# Swap by swap: a nanobody against an Lcl C-terminal domain

The target is an Lcl C-terminal domain-containing protein from Alteromonadaceae.

Target sequence: MLNTALLCVVGFVSAVNAQQFCLSTAPISAPEENFLTLDNGQLLHLSTNLIWMRCAIGQEWVGESCTGEAEPYTWKQALELSVGYQFNASSNWRLPNIKELSSITERSCTRPSINTDLFPATPPDDFWTSTPSLTDAERAWVVAFFNSSNSIKEKSRTVFVRLVRTALPAERDID

Starting nanobody, numbered sequentially along the chain: DVQLQASGGGSVQAGGSLRLSCVASQNLSPNIPMGWYRQVPGSQRERVALIIAVIIIYAGSVEGRFTISRDNAKNSIYLQMNNLKPEDSAVYYCRAQTNRFYWGQGTQVTVSS

The predicted pose of the binder on its target:
Amino acid sequence: MLNTALLCVVGFVSAVNAQQFCLSTAPISAPEENFLTLDNGQLLHLSTNLIWMRCAIGQEWVGESCTGEAEPYTWKQALELSVGYQFNASSNWRLPNIKELSSITERSCTRPSINTDLFPATPPDDFWTSTPSLTDAERAWVVAFFNSSNSIKEKSRTVFVRLVRTALPAERDID
Amino acid sequence: DVQLQASGGGSVQAGGSLRLSCVASQNLSPNIPMGWYRQVPGSQRERVALIIAVIIIYAGSVEGRFTISRDNAKNSIYLQMNNLKPEDSAVYYCRAQTNRFYWGQGTQVTVSS
């Protein structure tokens, strides 16, 4: 019996590993119906009342997609970047804590572990949270969008950033 | 909608200084991220310096040698480049980020050893 098409495509296995894989039989952890698309590359996450940038910092929202390369930052830079950051006339953007960032992972998927229709071109890599390590002052928590895992990383490392804001009362009453 | 005009490039010997300027066509909030990027042919554009209100971020390779500043009254940012090295030779671009990226035209910096 011949190997599956996946095994017969050794070079293509490398290309497949570079592409998102979602297990259709796994429970959906970030259902699309819990998000409301807003203008200019924003999403309202209805269950949390959080508004997300659809693109990672360094990418540009163009034509319903995220273009360009995400830009990595140290933990200090990521926190500083978020202070007073203005996007779409809002200036209350901030670095998400670990619970907030974990809430947008799609655990049925890998490479990246996020709904890429909602968050296009998300790097399958670590993203900073604002949550410091309680046991190691030189480290802080990341969410790995390779596979939804959490870990601590040295604050001096550069990793990617996605910003979030708390929806204003008027924004929470939309529809 | 935003047009950026970059200037101040040129040729200098290693150890020299240059000052780049970038003027925006309209008044931008100080919270609008603005910065300098550089590109060597065949490479991707790299961030050199970013300013967001009073927060300043430098690439490690230029920290201590380059200084970004913003003059909101003149709708301008500047890059003071001191102790220039041959590896600083590149086309320098300014960028403003609102809901879109706006790029200035490049200005060439050439540092001779």
């Amino acid at each position: 019996m011949l190997n599956t098409a996946l095994l017969c495509v050794v070079g293509f296995v490398s290309a497949v590993n570079a592409q998102q894989f979602c297990l259709s039989t796994a429970p959906i952890s970030a259902p699309e119906e819990n998000f409301l698309t807003l203008d200019n590359g924003q999403l309202l996450h209805l269950s949390t009342n959080l508004i997300w940038m659809r693109c990672a910092i360094g990418q540009e929202w163009v034509g319903e997609s995220c273009t360009g390369e995400a830009e990595p930052y140290t933990w200090k830079q990521a926190l500083e970047l978020s202070v007073g950051y203005q996007f779409n006339a809002s200036s209350n953007w901030r670095l998400p804590n670990i619970k907030e960032l974990s809430s947008i992972t799609e655990r049925s998927c890998t490479r990246p572990s996020i709904n890429t229709d909602l968050f296009p071109a998300t790097p399958p890599d670590d993203f900073w949270t604002s949550t410091p390590s309680l046991t190691d002052a030189e480290r802080a928590w990341v969410v790995a969008f390779f596979n939804s895992s959490n870990s601590i990383k040295e604050k001096s490392r550069t990793v990617f950033v996605r910003l979030v804001r708390t929806a204003l009362p008027a924004e929470r009453d939309i529809d | 909608d935003v047009q950026l005009q970059a200037s101040g490039g040129g040729s200098v010997q290693a150890g020299g200084s240059l000052r780049l300027s970038c003027v925006a066509s309209q008044n931008l909030s100080p919270n609008i991220p603005m910065g300098w990027y550089r590109q060597v042919p065949g490479s991707q554009r790299e961030r050199v310096a970013l300013i967001i209100a009073v927060i300043i971020i430098y690439a490690g390779s230029v920290e201590g040698r380059f200084t970004i500043s913003r003059d909101n009254a003149k709708n301008s940012i500047y890059l003071q480049m001191n102790n220039l090295k041959p590896e600083d030779s590149a086309v320098y671009y300014c960028r403003a980020q609102t809901n879109r990226f706006y790029w200035g035209q490049g200005t060439q910096v050439t540092v001779s050893s």

Nothing here was measured in a lab: the structures and the effect of every swap are a model's predictions.

## 1. Ser29Glu + Phe101Tyr

With Ser29Glu in CDR1 and Phe101Tyr in CDR3, two of the nanobody's binding loops, the modelled interface deteriorated. In the starting design, Ser29 hydrogen-bonded to the target's Gln86. Phe101 lay against target residues Gly58, Gln59 and Glu60, and its backbone hydrogen-bonded to Glu60. The mutant could not be placed reliably on the target, so it offered no contacts to compare. Either the new charge or the extra hydroxyl could have been responsible, and the starting design remained the running best.

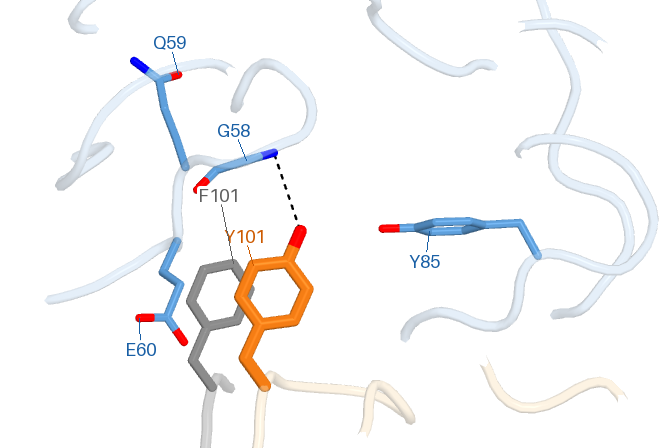
Phe101Tyr near Gly58, Gln59, Glu60 and Tyr85, with the old side chain in gray, the new one in orange and the target's residues in blue. Throughout, dashed lines are the polar contacts of just the one model drawn; a bond that most other predictions lack is treated as absent in the text.

## 2. Asn99Trp

Asn99Trp, in CDR3, made the modelled interface deteriorate. The small, polar asparagine had rested against the target's Asn88, and with tryptophan in its place the model found no trustworthy binding arrangement. A large indole ring was perhaps a poor match for this polar spot.

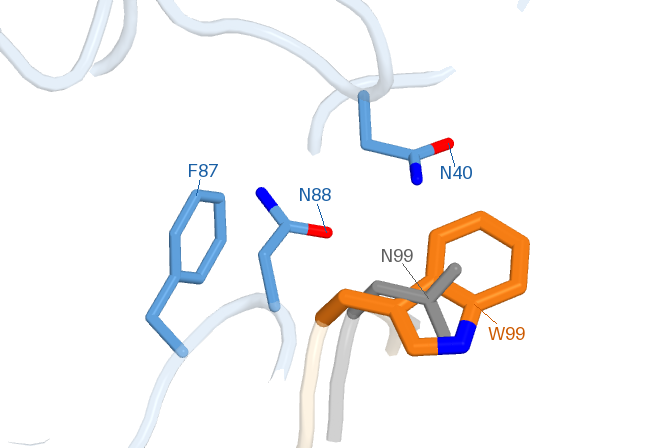
Asn99Trp beside the target's Asn40, Phe87 and Asn88.

## 3. Ile52Leu

The modelled interface improved with Ile52Leu in CDR2. Leucine touched the same target residues as isoleucine, Leu81 and Tyr85, but its neighbours in the loop changed their contacts. Binder Ile55 reached the target's Val83, binder Ile57 traded Tyr73 for Leu81, and the backbone of binder Tyr58 gained a hydrogen bond to Gln77.

Leucine branches one carbon farther from the backbone than isoleucine, which may have let the loop settle more comfortably on this hydrophobic patch. The mutant became the running best.

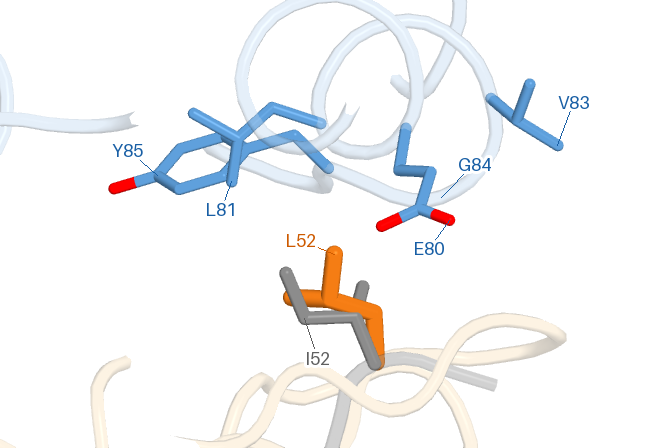
Ile52Leu among the target's Glu80, Leu81, Val83, Gly84 and Tyr85.

## 4. Ile56Glu

Ile56Glu, also in CDR2, improved the modelled interface. Both the old and the new side chain only grazed the target's Glu80, so the contacts do not explain the gain. A polar residue may simply suit a position so little involved with the target. Glu56 joined Leu52 in the running best.

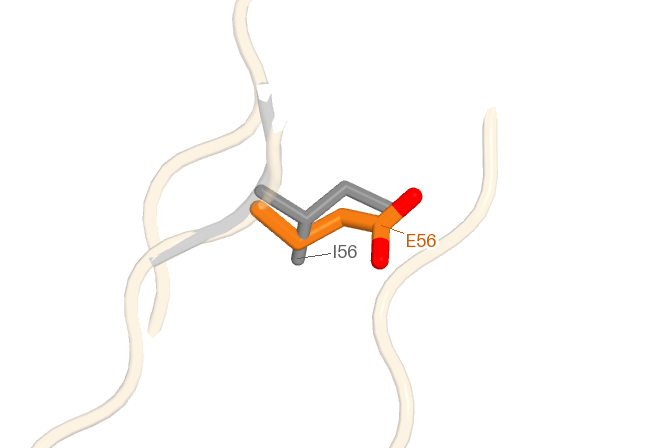
Ile56Glu, with no target residue close enough to be drawn.

## 5. Leu50Trp

On swapping Leu50 for tryptophan in CDR2, the modelled interface deteriorated sharply. Leucine had made only glancing contact with the target's Tyr73 and Leu81, and the mutant had no dependable placement. A light contact does not necessarily mean spare room: the much larger ring may have been hard to fit between the two proteins.

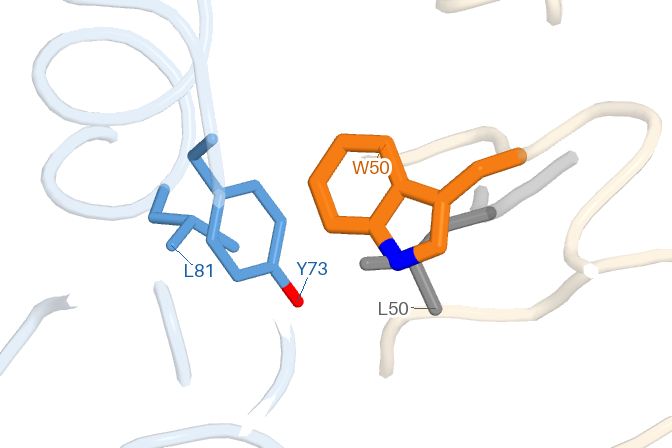
Leu50Trp next to the target's Tyr73 and Leu81.

## 6. Ser29Tyr

Ser29Tyr caused the modelled interface to deteriorate. Serine's hydrogen bond to the target's Gln86 disappeared, and tyrosine found no consistent partner in return. Nearby, binder Asn31 also lost its contact with Gln86. Both serine and tyrosine carry a hydroxyl, but tyrosine holds it at the far end of a rigid ring, whose bulk may have disturbed this part of CDR1.

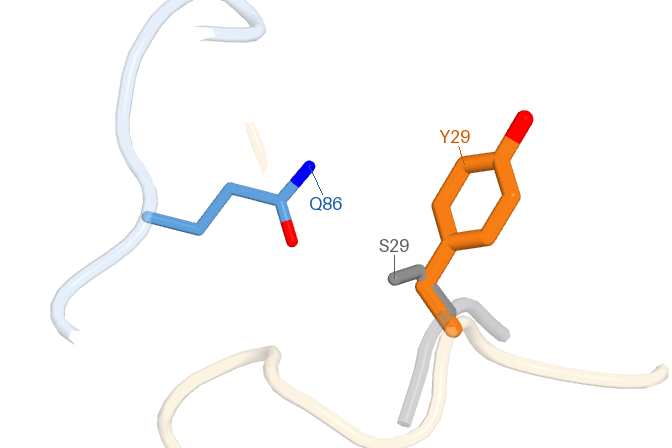
Ser29Tyr and the target's Gln86.

## 7. Ile57Ala

A large deterioration of the modelled interface followed Ile57Ala in CDR2. Isoleucine had nestled against Gln77 and Leu81 on a target helix. Once it was trimmed to a methyl group, the model could no longer position the nanobody with confidence. Alanine was probably too short to cover that surface, which suggests that hydrophobic bulk here helps hold the loop to the helix.

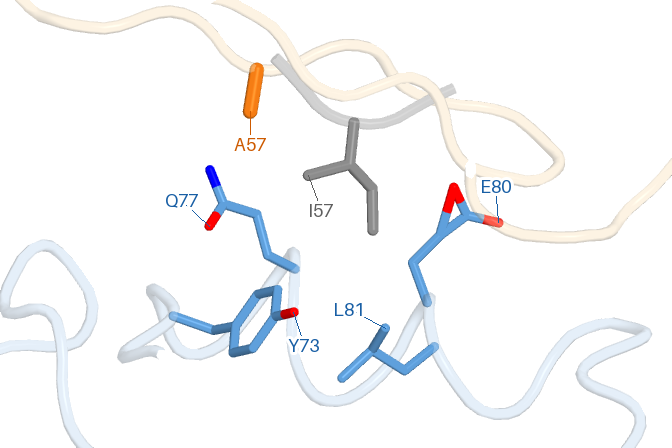
Ile57Ala facing the target's Tyr73, Gln77, Glu80 and Leu81.

## 8. Arg100Asn + Phe101Lys

The CDR3 pair Arg100Asn + Phe101Lys made the modelled interface deteriorate steeply. In the running best, Arg100 formed a salt bridge with the target's Glu60, while Phe101 covered the stretch from Gly58 to Glu60. No credible complex emerged for the mutant. Moving the positive charge along by one residue evidently could not make up for losing both the arginine and the ring, although their separate costs remained unknown.

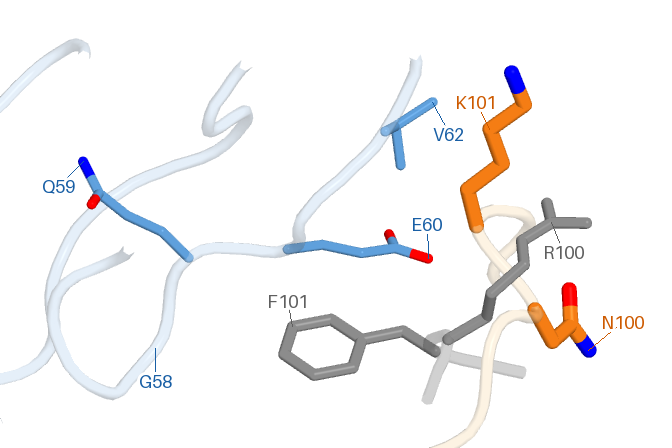
Arg100Asn + Phe101Lys laid onto the earlier design's pose, near the target's Gly58, Gln59, Glu60 and Val62.

## 9. Phe101Ser

With Phe101Ser alone, the modelled interface deteriorated heavily. The nanobody's placement became uncertain even though its Arg100 was still present. Serine has the backbone atoms needed for the hydrogen bond to the target's Glu60, so the likelier loss was the ring's broad contact with Gly58, Gln59 and Glu60. Glycine has no side chain and leaves its backbone exposed, a surface that a flat ring can cover well.

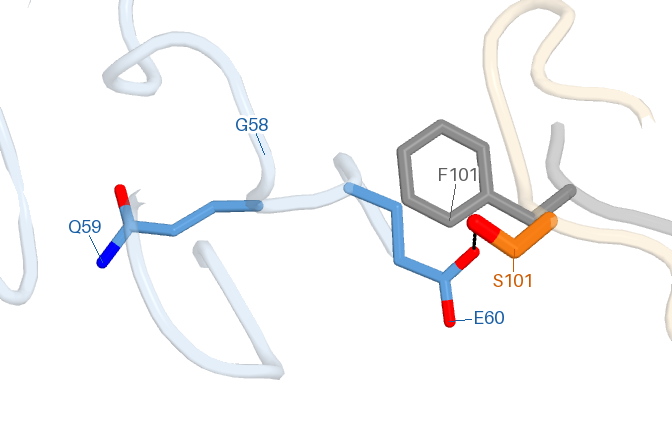
Phe101Ser by the target's Gly58, Gln59 and Glu60.

## 10. Ile55Asp

After Ile55Asp in CDR2, the modelled interface deteriorated. Isoleucine had leaned on the target's Glu80. Aspartate kept that contact and added a salt bridge to the target's Lys76, but it also put a negative charge close to that of Glu80.

Elsewhere, binder Leu52 gained contact with Glu80, while Ile57 lost Leu81, Asn31 lost Gln86, and Tyr58 lost its backbone hydrogen bond to Gln77. Repulsion and the loosened contacts together seem to have outweighed the new salt bridge.

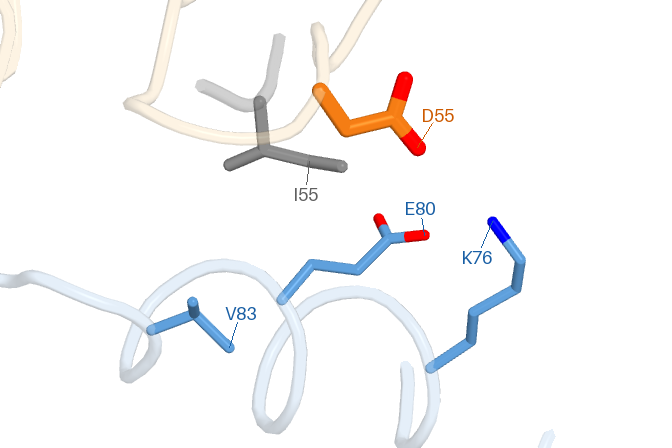
Ile55Asp with the target's Lys76, Glu80 and Val83.

## 11. Ser29Met

Ser29Met left the modelled interface essentially unchanged. Methionine merely brushed the target's Gln86 where serine had hydrogen-bonded to it, and binder Ala53 picked up a contact with Gly84. The serine's bond therefore looked dispensable, and tyrosine's earlier cost may have owed more to its rigid bulk than to the missing bond. The running best kept Ser29.

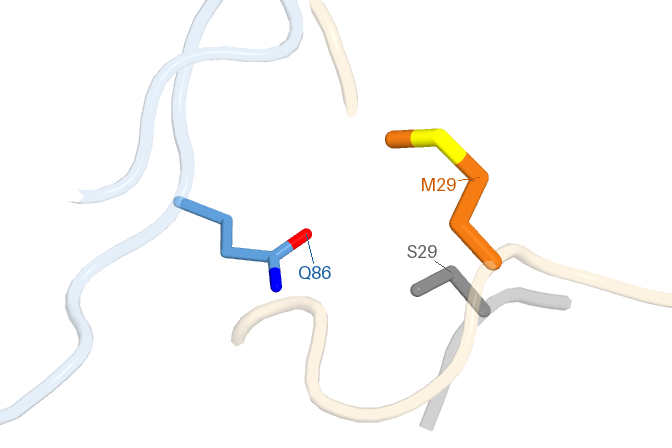
Ser29Met alongside the target's Gln86.

## 12. Asn31Gly + Leu52Phe

Combining Asn31Gly in CDR1 with Leu52Phe in CDR2 improved the modelled interface greatly. Asn31 had rested against the target's Gln86, whereas glycine made a backbone-to-backbone hydrogen bond with it. Leu52 had been touching Leu81, whereas phenylalanine spread across Glu80, Leu81, Gly84 and Tyr85. Binder Ala53 also reached Gly84, though binder Ile57 let go of Leu81.

Glycine's flexibility may have let the two backbones meet, and the ring appeared to fill more of the surface where the target's helix runs into a loop. This mutant alone could not divide the credit. Both swaps were carried into the running best.

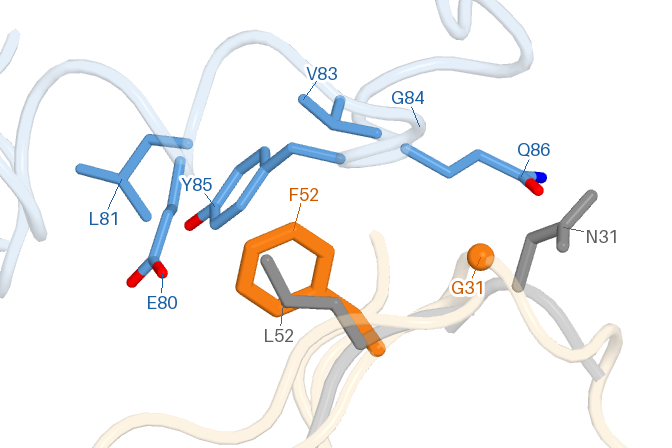
Asn31Gly + Leu52Phe with the target's Glu80, Leu81, Val83, Gly84, Tyr85 and Gln86.

## 13. Phe52Leu

When Phe52Leu put the leucine back, with Gly31 retained, the modelled interface deteriorated markedly. Of the surface the ring had covered, leucine held only the target's Leu81. Binder Ala53 lost Gly84 and Ile55 lost Val83. Binder Ile57 shifted from Tyr73 to Glu80 and Leu81, and Leu50 moved against Tyr73, but these new contacts did not compensate.

This reversal isolated Phe52 as a major contributor, probably because its broad ring reached surface that leucine could not. Whether Gly31 added anything by itself stayed unclear.

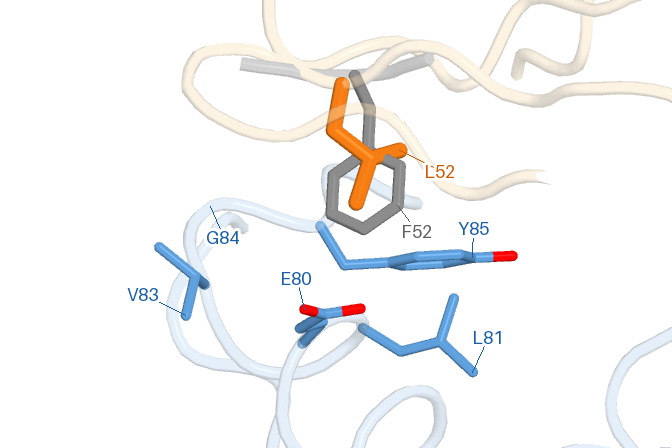
Phe52Leu against the target's Glu80, Leu81, Val83, Gly84 and Tyr85.

## 14. Phe52Leu + Phe101Trp

Phe52Leu + Phe101Trp produced a large deterioration in the modelled interface. Leu52 touched the target's Leu81 and Tyr85 but missed Glu80 and Gly84. Trp101 hydrogen-bonded to the backbone of Gln59 and lay against Glu60, without phenylalanine's contact with Gly58 or its backbone bond to Glu60. Binder Arg95 gained a hydrogen bond to the Gly58 backbone, while Asn99 lost its hydrogen bonds to Asn88 and Ile57 lost Tyr73.

Phe52Leu had already been costly alone, so tryptophan's own effect was uncertain. It plainly did not rescue the design.

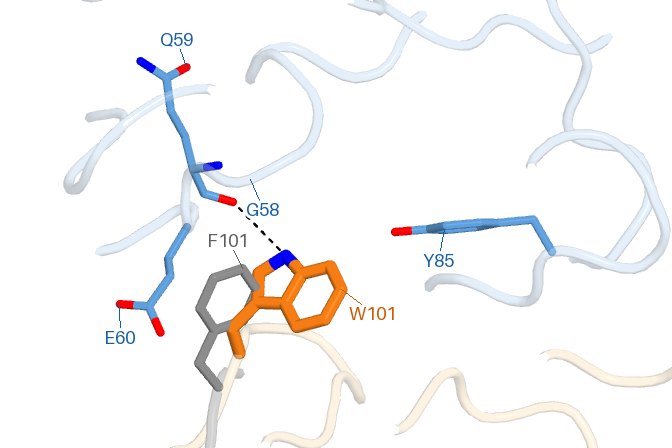
Phe101Trp near the target's Gly58, Gln59, Glu60 and Tyr85.

## 15. Ser29Phe + Tyr58Met

The modelled interface deteriorated with Ser29Phe in CDR1 and Tyr58Met in CDR2. Phe29 gave up serine's hydrogen bond and only skimmed the target's Gln86. Met58 preserved the hydrogen bond to the target's Gln77, which comes from the backbone and needs no particular side chain. The result resembled Ser29Tyr and fitted the idea that rings suit position 29 poorly, but a cost from Met58 could not be excluded.

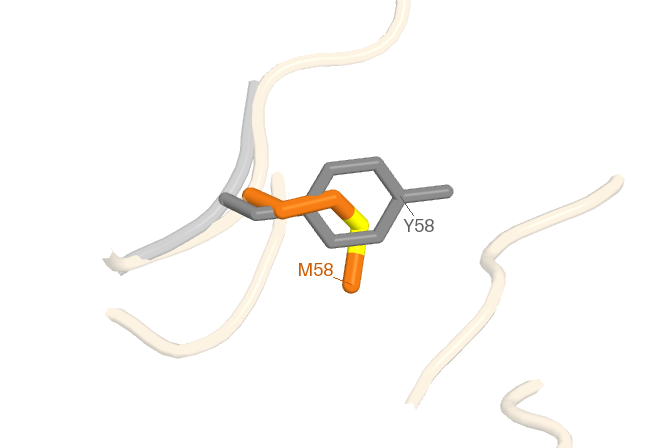
Tyr58Met, which has no target residue near enough to show.

## 16. Gln97Ile

Gln97Ile in CDR3 made the modelled interface deteriorate severely. Glutamine had hydrogen-bonded to the target's Tyr85, which was also in contact with binder Pro33 and Phe52. The mutant yielded no convincing placement. Isoleucine's shorter, branched side chain cannot form hydrogen bonds, so it probably left the tyrosine without a needed polar partner.

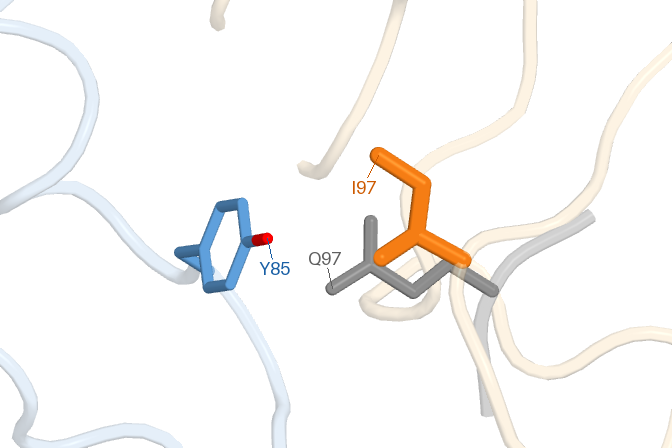
Gln97Ile laid onto the earlier design's pose, beside the target's Tyr85.

## 17. Leu50Trp

Leu50Trp was tried again, now alongside Gly31 and Phe52, and the modelled interface deteriorated by a wide margin. This time the contacts could be read. Where leucine had lightly touched the target's Tyr73 and Leu81, tryptophan pressed against Leu81 and Tyr85, and binder Ile57 lost its contact with Tyr73. The ring may have crowded a patch that Phe52 already served well. Its firmer contacts did not make a better interface.

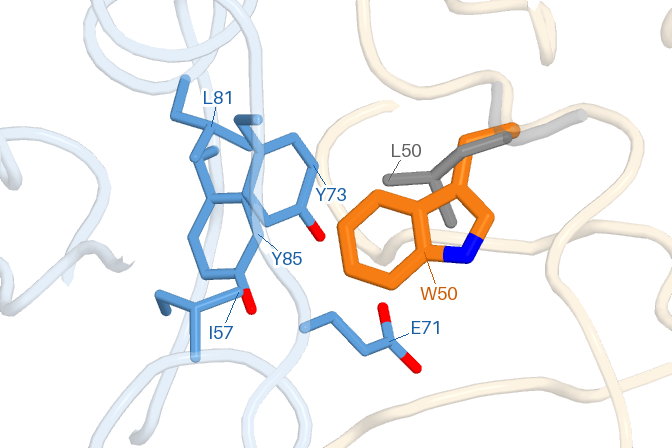
Leu50Trp among the target's Ile57, Glu71, Tyr73, Leu81 and Tyr85.

## The best design

Mutant 12 was the best overall. It differed from the start by Asn31Gly + Ile52Phe + Ile56Glu, and its modelled interface was greatly improved and confidently predicted.

Final sequence: DVQLQASGGGSVQAGGSLRLSCVASQNLSPGIPMGWYRQVPGSQRERVALIFAVIEIYAGSVEGRFTISRDNAKNSIYLQMNNLKPEDSAVYYCRAQTNRFYWGQGTQVTVSS

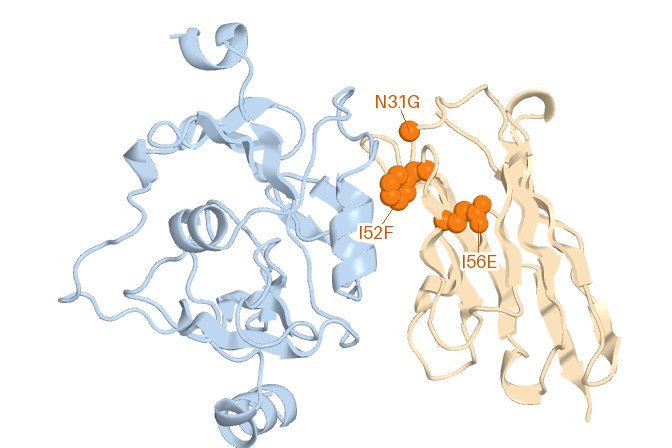
The whole final complex, with the target in pale blue, the binder in pale orange and the side chains that differ from the start as orange spheres.

## What this target wants from a binder

The predictions favor hydrophobic CDR2 side chains over the target's helix and the loop that follows it. Binder Phe52 covered Glu80, Leu81, Gly84 and Tyr85, Ile57 rested on Tyr73 and Gln77, and Ile55 met Glu80 and Val83. Position 56, which hardly met the target, did better as glutamate than as isoleucine.

In CDR3, they favor phenylalanine at 101 over the target's Gly58 to Glu60, glutamine at 97 to hydrogen-bond with Tyr85, and a small polar asparagine at 99 for Asn88. Binder Arg100 paired with Glu60, though it was never changed alone. Binder Tyr37, Arg47 and Arg95 surrounded the target's Glu71 with a hydrogen bond and salt bridges, but went untested. In CDR1, Ser29 and the backbone of Gly31 bonded to Gln86, and methionine was also tolerated at 29.

The predictions argue against large rings at binder positions 29, 50 and 99, smaller side chains at 52, 57 and 101, a hydrophobic replacement for Gln97, and a negative charge at 55 beside the target's Glu80.